A nanobody against the bacterial ribosomal protein uL29

The target is uL29, a small protein of the large subunit of the bacterial ribosome. The site lies on its helices and mixes lysines and arginines with aliphatic and polar side chains.

Target sequence: MKLTAKELREFTDKELEQKLYELKEELFNLNFRKVTSHLEDTSVIKKTKKNIARVLTVMRERELEEVNSEKE

Starting nanobody: QVQLVESGGGLVQAGGSLRLSCAASGFTYDIVDMHWYRQAPGKEREWVAAIFSVDGSIHYADSVKGRFTISRDNAKNTVYLQMNSLKPEDTAVYYCNVGLLDVLGDPTDYWGQGTQVTVSA

Co-folded model of the target and the binder:
């Protein structure tokens, strides 16, 4: 499943945290299947990591915007 | 082994320009974000600019907006900071920071050694 940063920017902080949790669970399961030789196509691991990076990007952008605003 | 190699610092007169580079290597993880920070003697480390990997979005601290430009070359895993209209207040050690996503999906931040920028009046 492909997530876009634009779609994720509409999520609340709590929704972002939940999505991150779900993606990390998926990544754990995919890594387990890879180690046990039950995963033939490892490209899904890369895609899942990219989705994690997208969620983290939005979360970190909000942190930077908060820092700039509070300094004023 | 993750390595961040910074370059481009130096001494410049007020109103001048410098271009900093940070080359990142030695990893198999996905880059999440790349930052520049700076620290003047006796002061706290200050965030300067960020560029995010996913969509290329760019953010600046208010103190440098309009004067500094962050960019990157994805093929080289290199981030740049073009610093124009430099002021004595910009004098600091500038640090590169790279966020990498590990195999568990957790981000880890890596720091360069720092490069000195000195702006004389």
């Amino acid at each position: 499943m492909k997530l876009t940063a634009k779609e994720l920017r509409e999520f609340t902080d709590k929704e972002l945290e939940q999505k991150l949790y779900e993606l990390k669970e998926e990544l754990f399961n995919l890594n387990f299947r890879k180690v046990t030789s039950h995963l033939e196509d490892t490209s899904v691991i890369k895609k899942t990591k990219k989705n994690i990076a997208r969620v983290l990007t939005v979360m970190r952008e909000r942190e930077l915007e908060e820092v700039n605003s509070e300094k004023e | 082994q993750v390595q961040l190699v910074e370059s481009g610092g130096g001494l410049v007169q007020a109103g001048g320009s410098l271009r900093l580079s940070c080359a990142a290597s030695g990893f198999t993880y996905d880059i999440v974000d790349m930052h520049w920070y700076r620290q003047a003697p006796g002061k706290e480390r200050e965030w300067v600019a960020a560029i995010f990997s996913v969509d290329g979005s760019i953010h600046y601290a208010d103190s440098v907006k309009g004067r500094f430009t962050i960019s990157r070359d994805n093929a080289k895993n290199t981030v740049y900071l073009q610093m124009n209209s430099l002021k004595p207040e910009d004098t600091a050690v500038y640090y590169c920071n790279v966020g990498l996503l590990d195999v568990l999906g957790d981000p880890t931040d890596y720091w360069g050694q720092g490069t000195q920028v000195t702006v004389s009046a």

Residues are numbered sequentially along each chain, without an antibody numbering scheme. All structures here are predictions, and the binding outcomes are computed from them rather than measured.

The nanobody's CDR1 and CDR2 loops face the target helix running from Ala53 to Leu64, while CDR3 reaches across to the target's Lys24 and Asn31. Each design makes replacements in the incumbent, the best nanobody so far, and is compared with it.

The first design changes glycine 105 to isoleucine in CDR3. Binding-wise, the variant is predicted to be impaired. Gly105 lies just within reach of the target's Lys24, Leu27 and Ile52, and with isoleucine the complex cannot be modelled reliably. A branched side chain may lack room here, or the loop may need glycine's backbone freedom.

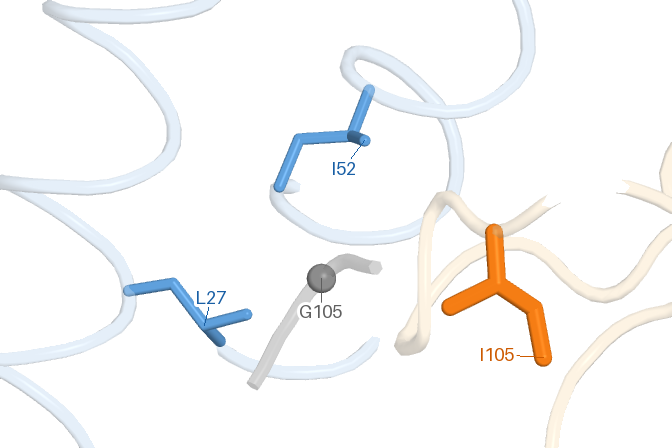
Glycine 105 to isoleucine, overlaid on the incumbent's pose near Leu27 and Ile52, with the old side chain gray, the new one orange and target residues blue. Throughout, dashed lines are the polar contacts of just the one model drawn; the text goes by what most predictions agree on, which may be fewer bonds.

With aspartate 33 to glutamate, in CDR1, the predicted affinity for the target rises. Both acids rest against the target's Arg60 and form a salt bridge with it, but the extra methylene may allow a more comfortable geometry. Elsewhere, the binder's Leu101 gains contact with target Ala53, and its Asp62 no longer lies near the like-charged target Glu72. Glu33 is carried forward.

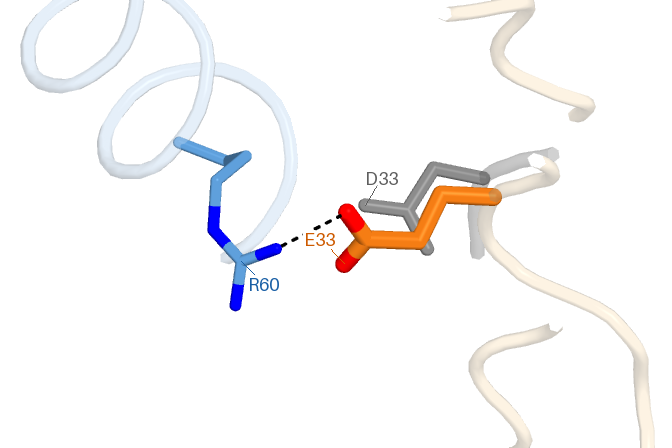
Aspartate 33 to glutamate, beside target Arg60.

The next design changes glycine 105 to asparagine, and its computed binding is judged far worse. Glycine's light contacts give way to an uncertain pose. Since a polar side chain fares badly as well as a hydrophobic one, the difficulty is probably space or loop shape.

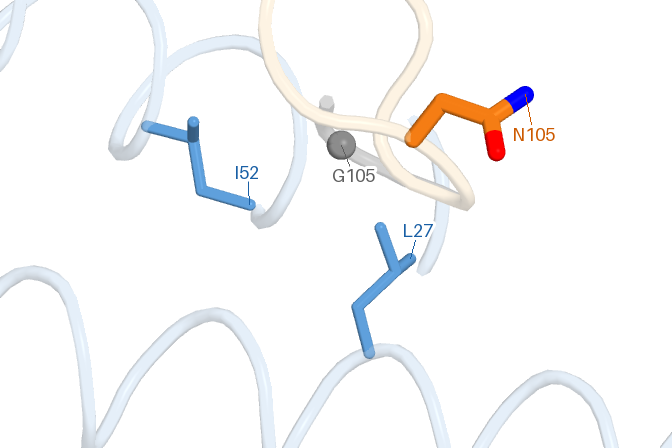
Glycine 105 to asparagine, overlaid on the incumbent's pose near target Leu27 and Ile52.

Replacing glutamate 33 with arginine severely impairs predicted binding. The acid that paired with target Arg60 becomes a positive group, and no dependable pose emerges. A lost salt bridge compounded by repulsion is the likely cause.

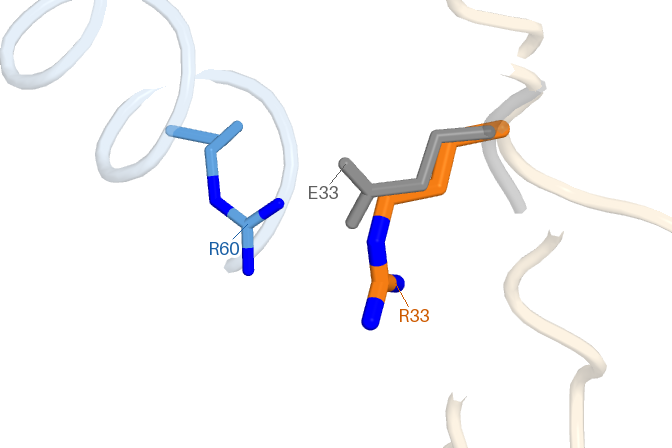
Glutamate 33 to arginine, overlaid on the incumbent's pose beside target Arg60.

With histidine 35 to aspartate, also in CDR1, the expected affinity rises. In the incumbent, the histidine only brushes the target's Arg60 and Leu64, whereas the aspartate forms a salt bridge with Arg60. A guanidinium group can engage carboxylates on more than one side, so Asp35 plausibly complements Glu33. This design becomes the incumbent.

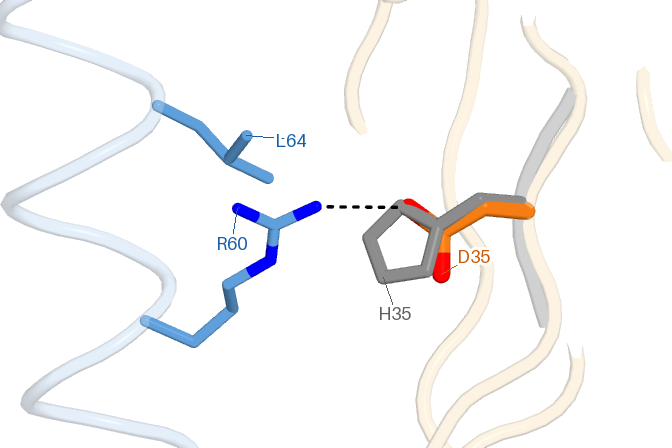
Histidine 35 to aspartate, near target Arg60 and Leu64.

Aspartate 35 to histidine, together with phenylalanine 52 to tyrosine in CDR2, gives binding that is computed to be far worse. The pair removes the Asp35 salt bridge and adds a hydroxyl to a ring that lies against the target's Thr57, Arg60, Glu61 and Leu64. The pose becomes uncertain. An earlier incumbent differed from this design only in having Phe52 and was modelled in place, which suggests that the hydroxyl is hard to accommodate.

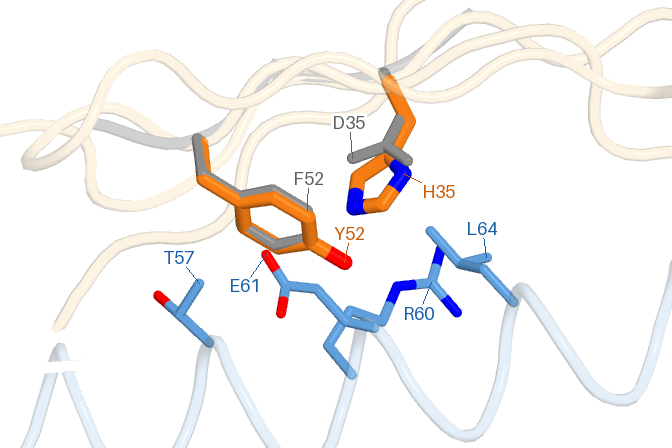
Phenylalanine 52 to tyrosine and aspartate 35 to histidine, overlaid on the incumbent's pose near target Thr57, Arg60, Glu61 and Leu64.

Changing leucine 104 to phenylalanine in CDR3 leaves predicted binding essentially unchanged. The leucine grazes the target's Lys24 and Leu27, and the phenylalanine grazes only Leu27. The larger ring apparently finds little surface to bury, and Leu104 stays.

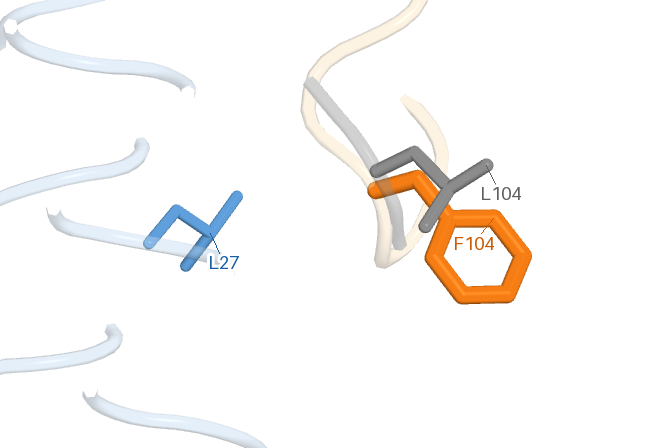
Leucine 104 to phenylalanine, near target Leu27.

With leucine 104 to asparagine, the modelled affinity stays about where it was. The amide makes the same marginal contacts with the target's Lys24 and Leu27. A position that accepts aliphatic, aromatic and polar side chains alike probably sits at the rim of the interface. The incumbent is retained.

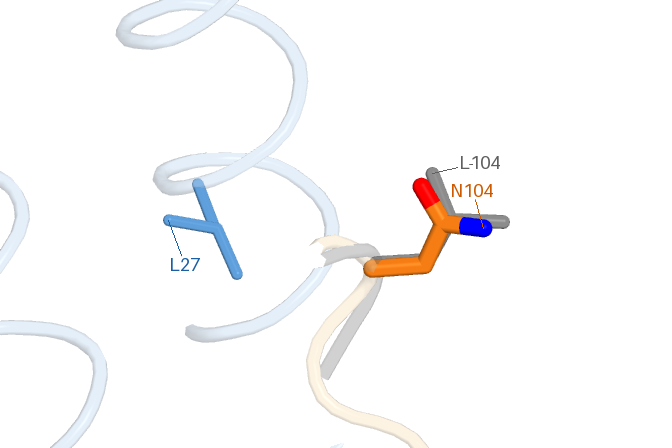
Leucine 104 to asparagine, near target Leu27.

The phenylalanine 52 to leucine variant is judged far worse in predicted binding. Leucine still meets the target's Thr57, Arg60 and Glu61 but no longer reaches Leu64, which the binder's His59 now contacts instead. This stretch of helix seems to need the breadth of a flat ring, and hydrophobic character alone does not suffice.

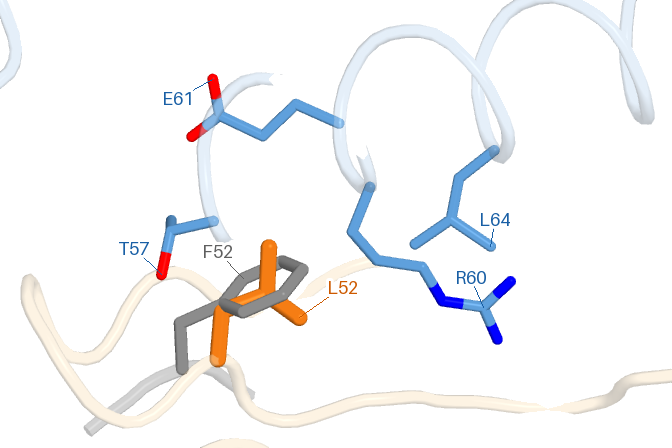
Phenylalanine 52 to leucine, against target Thr57, Arg60, Glu61 and Leu64.

Proline 107 to valine, in CDR3, improves predicted binding. The local contacts do not explain this, since proline sits against target Leu56 and valine only skims it. Elsewhere, the binder's Asp30 gains a salt bridge with target Lys49, while its Leu101 loses contact with target Ile52. Removing proline's backbone constraint may let the nanobody settle differently. Val107 is kept.

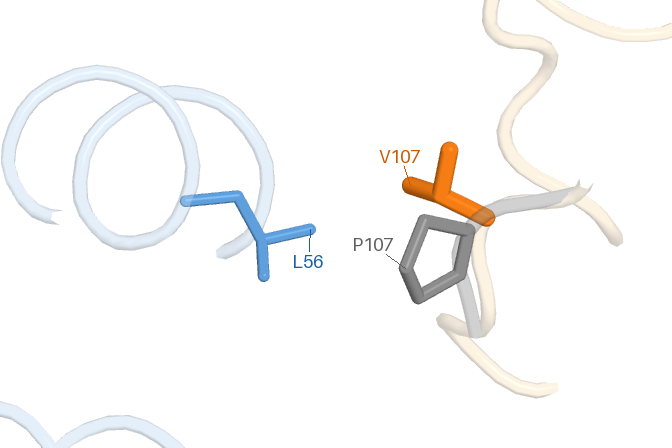
Proline 107 to valine, near target Leu56.

With aspartate 55 to leucine in CDR2 and valine 103 to tyrosine in CDR3, the computed affinity rises. Asp55 formed a salt bridge with target Arg9 but also lay close to the like-charged Glu61. Leucine gives up both and nestles against the target's Ala5, Arg54 and Thr57. Tyr103 keeps valine's backbone hydrogen bond to target Asn31. The binder's Val32 and Val54 gain contact with target Ala53, and Val54 leaves Thr57.

Trading mixed electrostatics for nonpolar contact is a plausible benefit, but the replacements arrive together and neither can be credited alone. Both pass into the new incumbent.

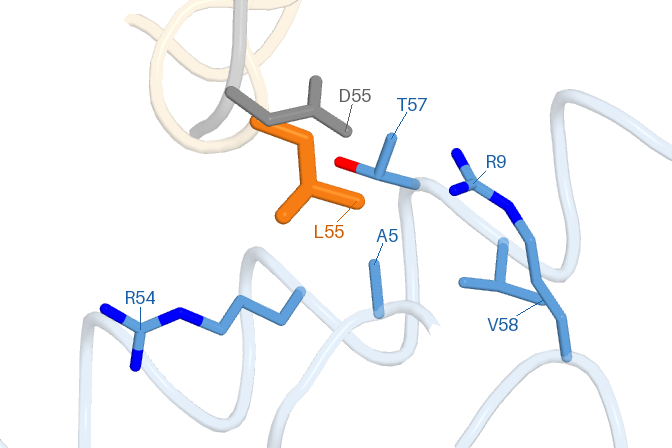
Aspartate 55 to leucine, among target Ala5, Arg9, Arg54, Thr57 and Val58.

Valine 54 to proline, combined with tyrosine 103 to arginine, yields far worse predicted binding. Val54 lay against the target's Ala53 and Arg54, and Tyr103 bonded to Asn31 through its backbone, but the variant cannot be placed with confidence. Proline may distort CDR2, or arginine may be unwelcome near so basic a surface. The design does not distinguish these possibilities.

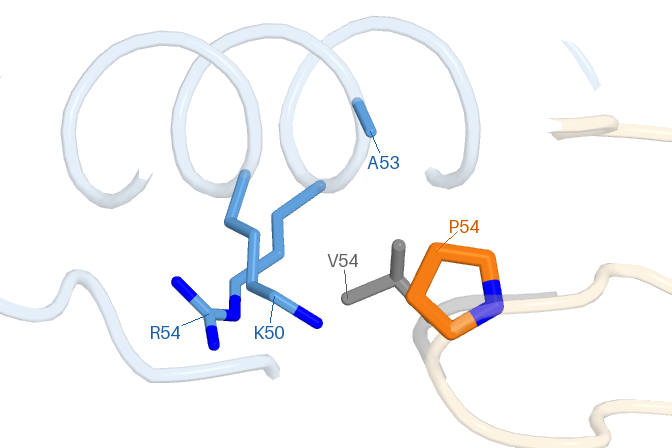
Valine 54 to proline, overlaid on the incumbent's pose near target Lys50, Ala53 and Arg54.

Changing aspartate 30 to tyrosine and aspartate 35 to arginine greatly impairs modelled binding. These CDR1 acids formed salt bridges with the target's Lys49 and Arg60, respectively, and no reliable pose remains. Both lost pairings may contribute, as may the new positive charge facing Arg60.

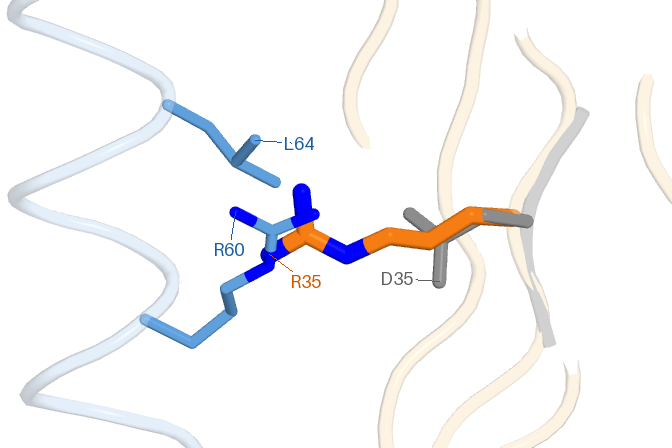
Aspartate 35 to arginine, overlaid on the incumbent's pose near target Arg60 and Leu64.

With glutamate 33 to tyrosine, the predicted affinity falls steeply. Tyrosine cannot reproduce the salt bridge to target Arg60, and the pose is again in doubt. Aromatic rings can stack on arginine, but this position appears to want an acid, or to lack room for anything bulky.

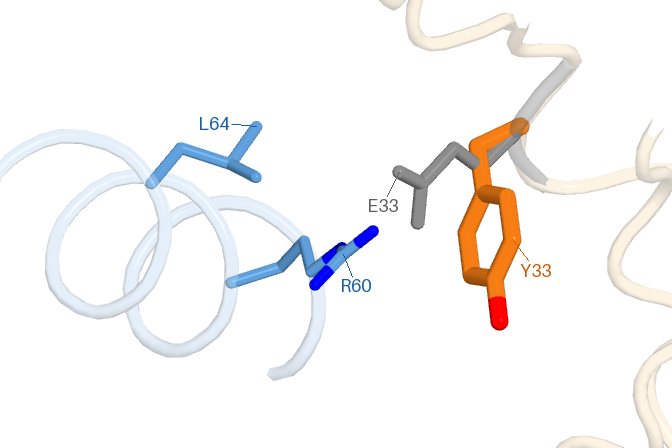
Glutamate 33 to tyrosine, overlaid on the incumbent's pose near target Arg60 and Leu64.

The design with glutamate 33 to aspartate and, in CDR2, serine 57 to alanine is computed to bind far worse. Although aspartate reached target Arg60 in the starting nanobody, here it makes no consistent contact. Alanine loses serine's hydrogen bond to target Glu61 and merely brushes that residue, and the binder's Val32 leaves target Ala53. Either polar loss could account for much of the decline.

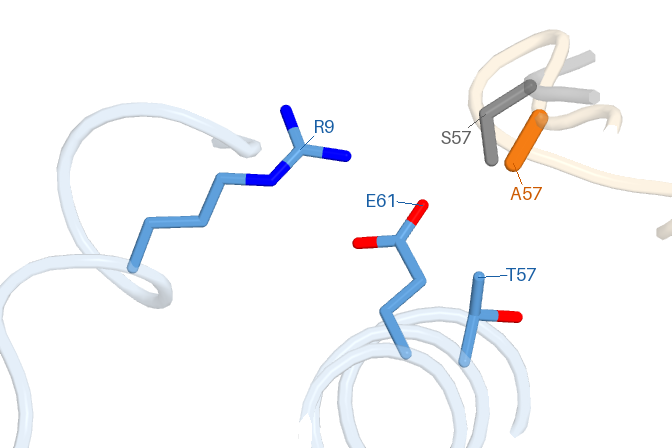
Serine 57 to alanine, near target Arg9, Thr57 and Glu61.

Glycine 105 to serine severely impairs predicted binding. Serine makes firmer contact with target Ile52 than glycine does, but the binder's Tyr103 loses its backbone hydrogen bond to Asn31, and its Val32 parts from Ala53. Even a small side chain seems to displace the loop, consistent with the isoleucine and asparagine results.

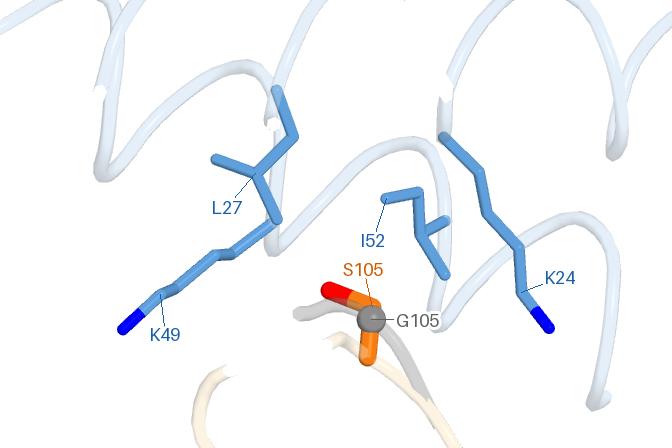
Glycine 105 to serine, among target Lys24, Leu27, Lys49 and Ile52.

The best design overall carries Glu33, Asp35, Leu55, Tyr103 and Val107. It is predicted to bind far better than the starting nanobody, and its interface is modelled with confidence.

Final nanobody: QVQLVESGGGLVQAGGSLRLSCAASGFTYDIVEMDWYRQAPGKEREWVAAIFSVLGSIHYADSVKGRFTISRDNAKNTVYLQMNSLKPEDTAVYYCNVGLLDYLGDVTDYWGQGTQVTVSA

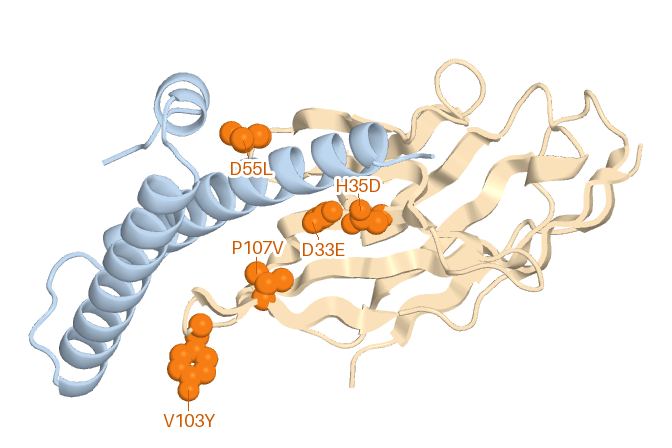
The final complex, with the target pale blue, the binder pale orange and side chains that differ from the start as orange spheres.

The predictions favor a binder organized around the target's Arg60, with glutamate at position 33 and aspartate at 35, joined in the final model by a hydrogen bond from framework Tyr37. Beside these, they favor phenylalanine at 52, spanning the helix from Thr57 to Leu64. With less direct evidence, they support aliphatic side chains at binder positions 54 and 55 and a hydrogen-bonding Ser57 facing target Glu61. The binder's Asp30 and Asp106 pair with the target's Lys49 and Lys24.

In CDR3, the predictions favor glycine at 105, valine over proline at 107 and an intact backbone bond from 103 to target Asn31, while 104 is permissive. They disfavor positive or bulky residues facing Arg60, leucine and probably tyrosine at 52, and even a small side chain at 105.